# Designing an antibody against the bacterial UPF0235 protein IMF03_03240

This site on the bacterial UPF0235 protein IMF03_03240 posed a problem of polar chemistry. Its loops and neighbouring strands carried aspartate, glutamate, glutamine and arginine, with few greasy side chains between them. An antibody that covers such groups has to make up for the water it displaces. All structures and binding effects here were computed, and none was measured.

Target sequence: MSNQPESAVSTYVRDSDQGVVLKVQVQTRASRDEVVGPHGDALKIRITAAPVAGAANKHLLKFLAKKLKVARSQMSITSGATSRAKSIAIEGISAEEVRQRLTRKGFKI

Starting antibody Fv: VH: QVQLQESGPGLVKPSQTLSLTCTVSAYSISSGLRVNWIRQHPGKGLEWIGYIRGSGSTKYNPSLKSRVTISRDTSKNQFSLKLSSVTAADTAVYYCARYELKHHGRSWGQGTTLTVSS VL: DIQMTQSPSSLSASVGDRVTITCRASQNIDNELAWYQQKPGKVPKPLIYSASNLQSGVPSRFSGSGSGTDFTLTISSLQPEDVATYFCHQGFITPTTFGAGTKLELK

Numbering runs sequentially along each chain and follows no antibody scheme. Antibody residues are marked heavy or light, and the others belong to the target.

In the starting model, heavy R53 and heavy K59 formed salt bridges with target D15, and heavy R106 formed one with D17. Light E32 and light D30 paired with target R14 and K23, respectively, while the CDR-L3 backbone hydrogen-bonded to R14, D15 and D17. Each substitution was made on the best design so far and compared with it.

## CDR-L3 and the heavy-chain arginines along target R14 to G19

For light F92Y, the prediction was that binding stayed flat. The phenylalanine in CDR-L3 lay against target R14 and hydrogen-bonded to it through the backbone. Tyrosine did both as well, and its hydroxyl found no new partner, so phenylalanine stayed.

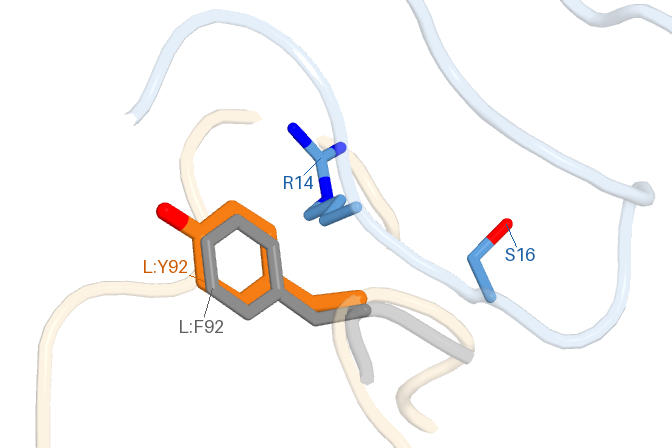
Light F92Y beside target R14 and S16, with the old side chain in gray, the new one in orange and target residues in blue. Only one of the repeated predictions is pictured each time, with dashes for its possible hydrogen bonds; only those that persist from model to model count as bonds in the text.

Light G91K was predicted to be detrimental to binding. The glycine made a backbone-to-backbone hydrogen bond with target D17, whereas the lysine design could not be placed reliably on the target. Lysine near aspartate looks attractive, but such a close backbone approach probably left no room for it. Glycine was retained.

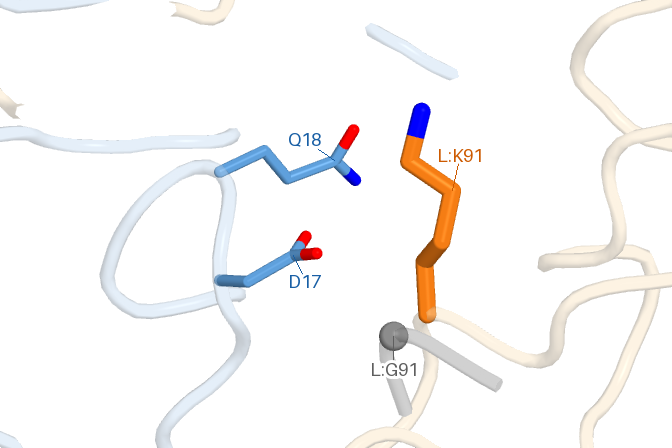
Light G91K with target D17 and Q18.

The predicted effect of heavy R106S was weaker binding. This CDR-H3 arginine formed a salt bridge with target D17, and with serine no dependable bound arrangement emerged. A short, neutral side chain presumably could replace neither the reach nor the charge, and the substitution was dropped.

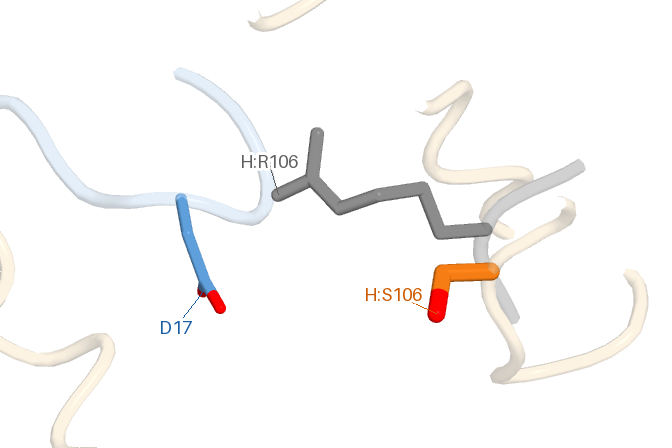
Heavy R106S with target D17.

With heavy R34Y in place, modelled binding was weaker than for the best design so far. The CDR-H1 arginine rested against target G19 and E91, while the tyrosine design had no trustworthy pose. A rigid, neutral ring may have suited these acidic surroundings less than a flexible cation. Arginine stayed.

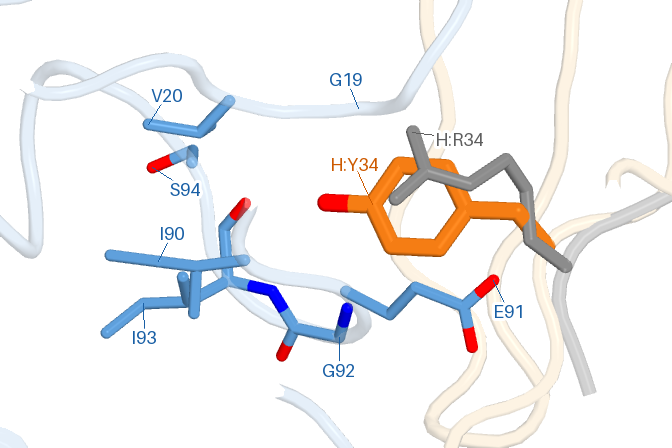
Heavy R34Y laid onto the earlier design's pose, with target G19, V20 and I90 to S94.

## CDR-H1 and the light-chain contacts with target R14

For heavy G32N, the predicted outcome was a gain of affinity. Glycine had made no steady contact, but asparagine reached target Q74, touching it and forming a hydrogen bond. Amides pair well because each can both donate and accept.

Elsewhere, heavy R34 gained a salt bridge with D15 and a hydrogen bond to the S16 backbone, heavy Y51 settled against D15, and light E32 lost its hydrogen bond to Q18. The benefit may therefore have extended beyond the new amide contact. Heavy N32 was carried forward.

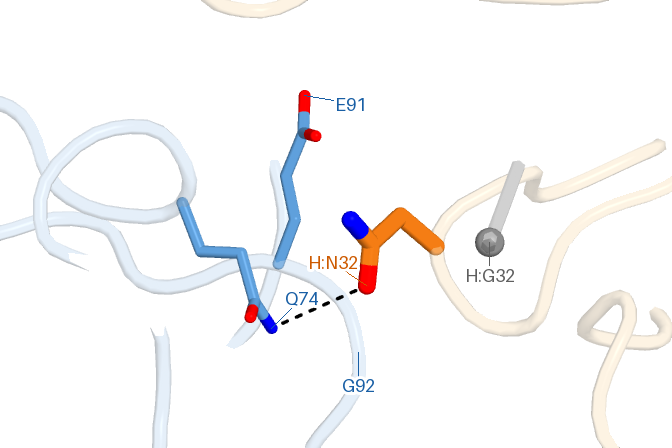
Heavy G32N with target Q74, E91 and G92.

Next came light F92E, predicted to reduce binding sharply. Phenylalanine had covered target R14, and the glutamate design gave no reliable complex. Although glutamate could in principle pair with arginine, light E32 already did so. The substitution probably gave up a useful packing surface and crowded the negative charges, and it was discarded.

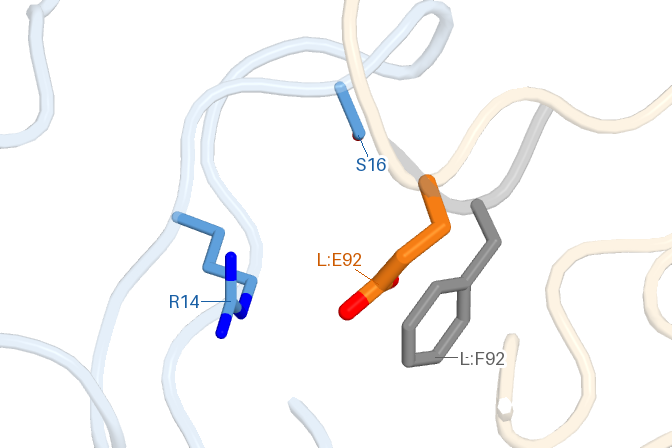
Light F92E with target R14 and S16.

The computed call for light I93N was flat binding. Isoleucine leaned on target R14, while asparagine held no lasting contact. Light E32 gained a hydrogen bond to S16, but heavy N32 lost its bond to Q74, and heavy R34 lost its D15 salt bridge and G19 contact. The contacts did not explain why these losses cost so little. Isoleucine remained.

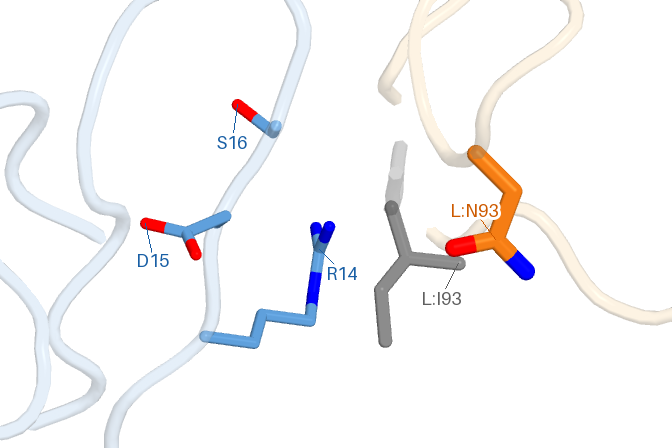
Light I93N with target R14, D15 and S16.

## The target loops around D17 and G92

Heavy R53Y was predicted to be beneficial for binding. In the best design so far, this CDR-H2 arginine touched target G92 and S94 and hydrogen-bonded to the I93 backbone. Tyrosine kept only the G92 contact, and heavy R34 drew away from G19.

The contacts alone did not account for the gain. One possibility is that a flat ring fitted well over the exposed backbone of a glycine, with less flexibility to lose than arginine. Heavy Y53 was carried forward alongside heavy N32.

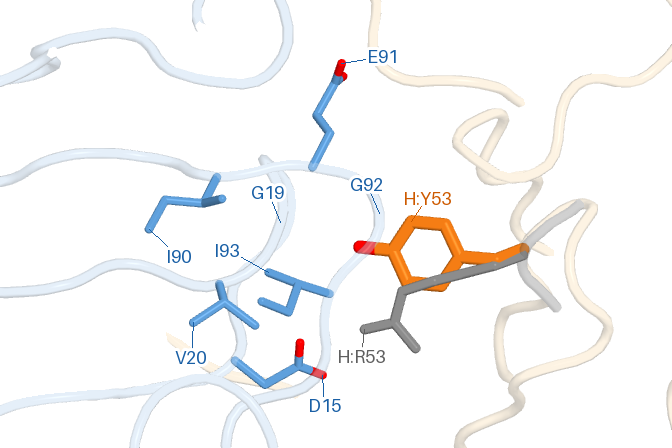
Heavy R53Y with target D15, G19, V20 and I90 to I93.

The predicted effect of light T96H was neither stronger nor weaker binding. Threonine simply touched target D17, whereas histidine lay against S16 and D17 and hydrogen-bonded to the backbones of D15 and D17. Heavy Y53 also gained contacts with I93 and S94. However, light T94 lost its hydrogen bonds to D15 and heavy L101 left Q18, so new interactions seem to have merely replaced old ones. Threonine was kept.

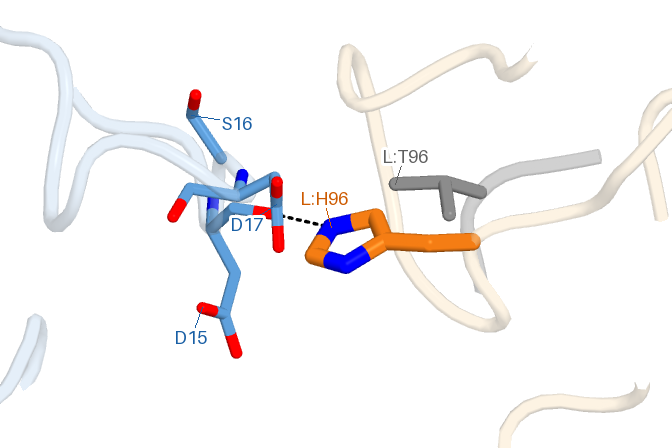
Light T96H with target D15, S16 and D17.

With heavy Y53F in place, predicted binding was weaker than for the best design so far. Phenylalanine still covered target G92 and also touched I93, while heavy L101 shifted from Q18 to M75, A89 and E91. Since only the hydroxyl had been removed, that group appeared to matter, although it had shown no steady hydrogen bond to the target in the parent design. Tyrosine stayed.

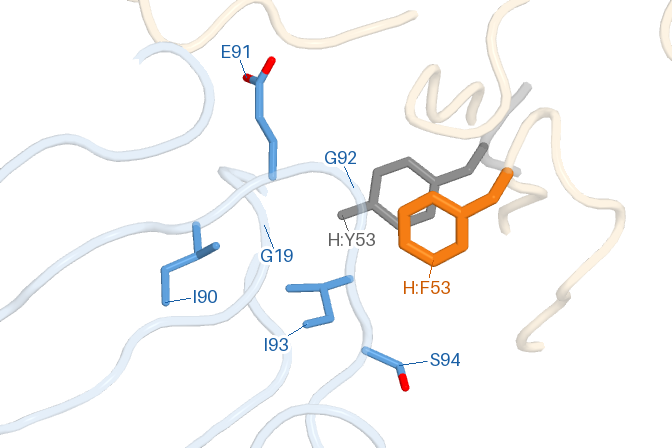
Heavy Y53F with target G19 and I90 to S94.

For heavy Y99R, the predicted outcome was no change in affinity. The CDR-H3 tyrosine rested on target D17 and Q18. Arginine hydrogen-bonded to both backbones, still touched Q18 and formed a salt bridge with E91. Meanwhile, heavy N32 lost its packing against Q74, heavy L101 left Q18, and light T94 lost a hydrogen bond to D15. Those losses, plus the cost of desolvating a charge, may have cancelled the gains. The substitution was not adopted.

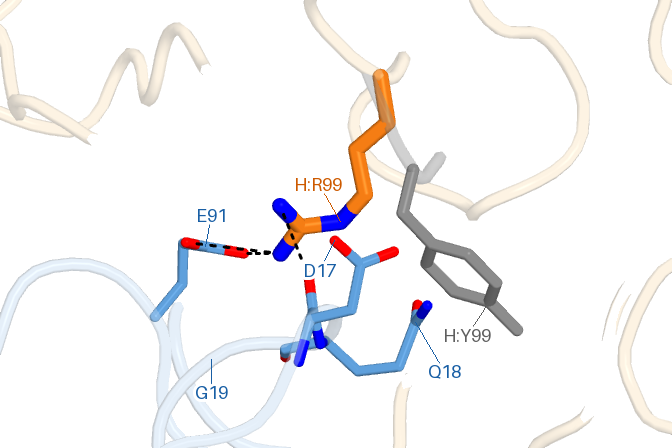
Heavy Y99R with target D17, Q18, G19 and E91.

Next came heavy R34G, computed to reduce binding greatly. By this stage the arginine formed a salt bridge with target D15 and a hydrogen bond to the S16 backbone. Glycine removed the side chain behind both, and the complex could no longer be modelled with confidence. Together with the tyrosine result, this suggested a need for a long, positive hydrogen-bond donor, which bulk alone did not meet. Arginine was retained.

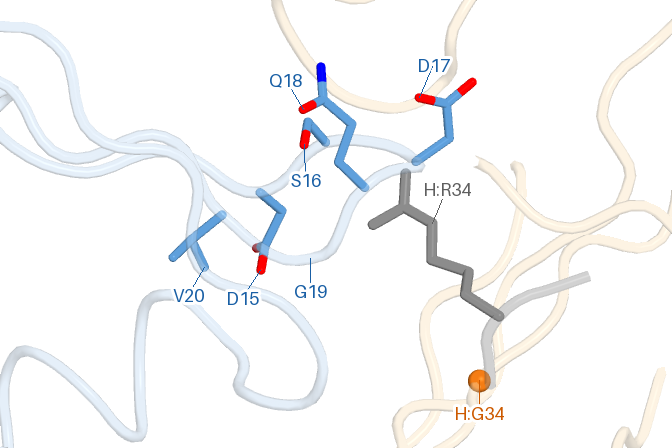
Heavy R34G with the target stretch from D15 to V20.

## Packing against the target strands

For light I93M, the prediction was level binding. Methionine lay against target R14 as isoleucine had, and light T94 lost a hydrogen bond to D15. With asparagine also tolerated, this position seemed to contribute little through its side chain, and it was left as isoleucine.

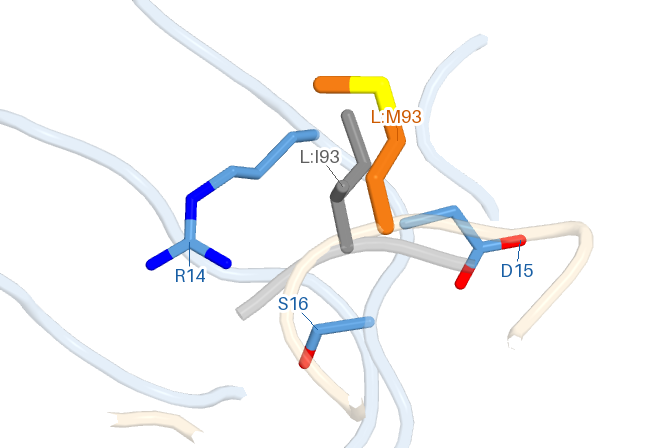
Light I93M with target R14, D15 and S16.

Light F92A was modelled as detrimental to binding. Alanine preserved the backbone hydrogen bond to target R14 but lost the packing against it. The heavy chain also shifted: heavy R98 paired with E91 and heavy L101 reached Q74 and M75, while heavy N32 lost its Q74 packing and heavy R34 and heavy Y51 lost bonds to D15.

Tyrosine had been tolerated here, unlike alanine or glutamate. The simplest reading was that R14 favored an aromatic face, a common partner for arginine. Phenylalanine stayed.

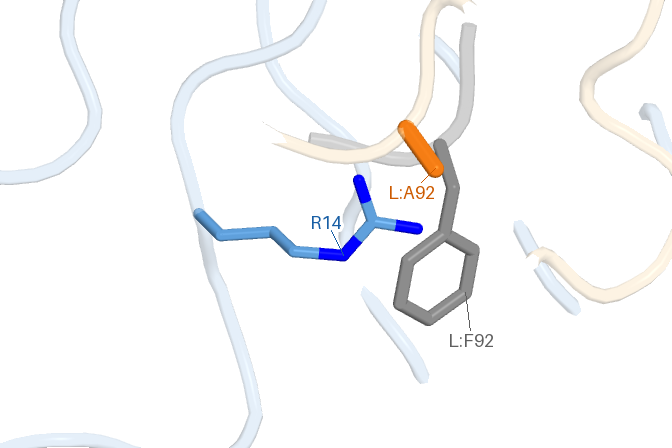
Light F92A with target R14.

The expected effect of heavy L101F was binding of much the same strength. Leucine touched target Q18, whereas phenylalanine spread across Q74, M75, S76, A89 and E91. Much of that surface is polar, which may be why covering it with a larger hydrophobic group earned nothing. Leucine was kept.

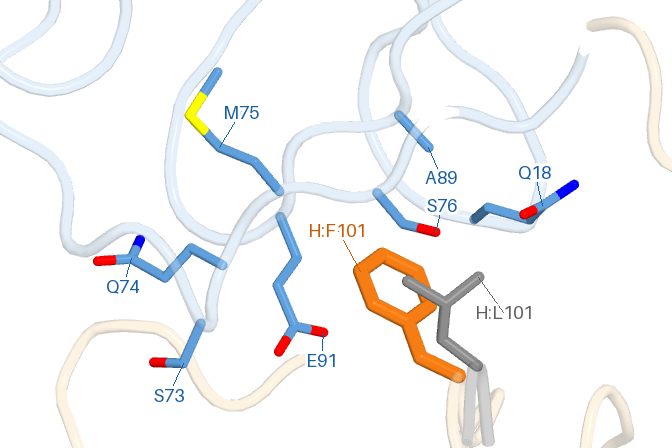
Heavy L101F with target Q18, S73 to S76, A89 and E91.

## CDR-H2 beside target D15

With heavy Y51L in place, predicted binding was far stronger than for the best design so far. Tyrosine had touched target D15 and hydrogen-bonded to it, yet leucine made no persistent target contact.

The new interactions came from other residues. Heavy Y53 gained a hydrogen bond to D15, and heavy R34 left D15 and S16 to lie against E91 and form a salt bridge with it. Heavy L101 lost its Q18 contact. The smaller side chain plausibly let its neighbours settle into better pairings with the target's acids. Heavy L51 was carried forward.

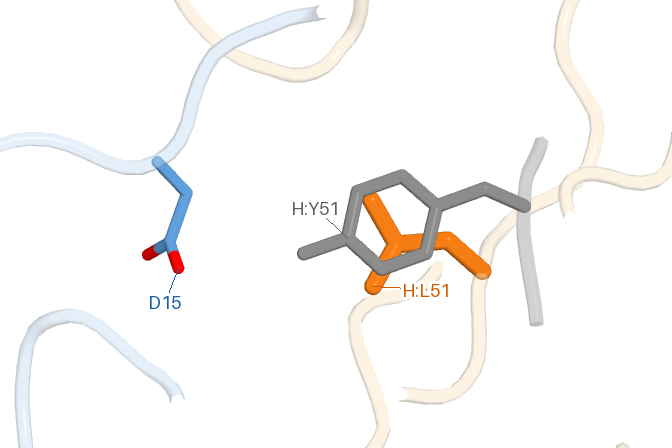
Heavy Y51L with target D15.

## The interface as a whole

The best design overall combined heavy G32N, heavy Y51L and heavy R53Y. It was predicted to bind far better than the start, and its interface was modelled with confidence.

Final sequence: VH: QVQLQESGPGLVKPSQTLSLTCTVSAYSISSNLRVNWIRQHPGKGLEWIGLIYGSGSTKYNPSLKSRVTISRDTSKNQFSLKLSSVTAADTAVYYCARYELKHHGRSWGQGTTLTVSS VL: DIQMTQSPSSLSASVGDRVTITCRASQNIDNELAWYQQKPGKVPKPLIYSASNLQSGVPSRFSGSGSGTDFTLTISSLQPEDVATYFCHQGFITPTTFGAGTKLELK

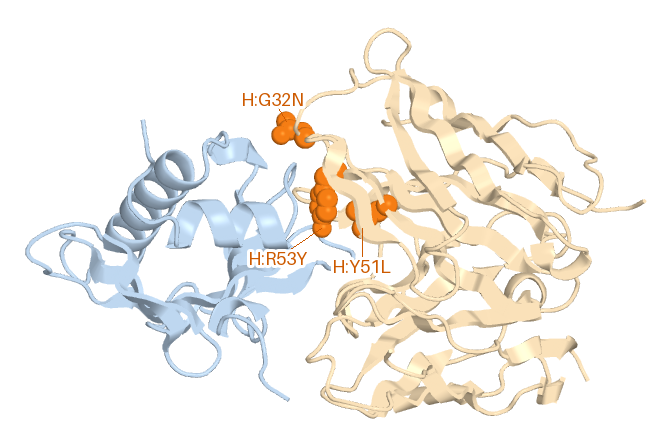
The whole final complex, with the target in pale blue, the antibody in pale orange and side chains that differ from the start as orange spheres.

The predictions favored opposite charges facing the target's charged groups: heavy K59 at D15, heavy R106 at D17, heavy R34 at E91 and light E32 at R14. Of these, only the two arginines were substituted, and every replacement lowered predicted binding. In CDR-L3, the models favored glycine at light 91 and an aromatic ring at light 92, with their backbones and that of light T94 hydrogen-bonded to the target.

On the heavy chain, the predictions favored an amide at position 32 for target Q74, leucine over tyrosine at 51, and tyrosine at 53. In the final model, heavy Y53 hydrogen-bonded to D15 and lay across V20 and G92 to S94. Beside it, heavy G54 and heavy S55 bonded to the G92 backbone, and heavy S55 and heavy S57 bonded to E97.

The predictions argued against putting a long side chain at light 91, removing the ring at light 92, dropping the hydroxyl at heavy 53 or giving up the arginines at heavy 34 and 106. Extra contacts at light 96, heavy 99 and heavy 101 brought no predicted gain, so a substitution was best judged by its effect on the whole interface.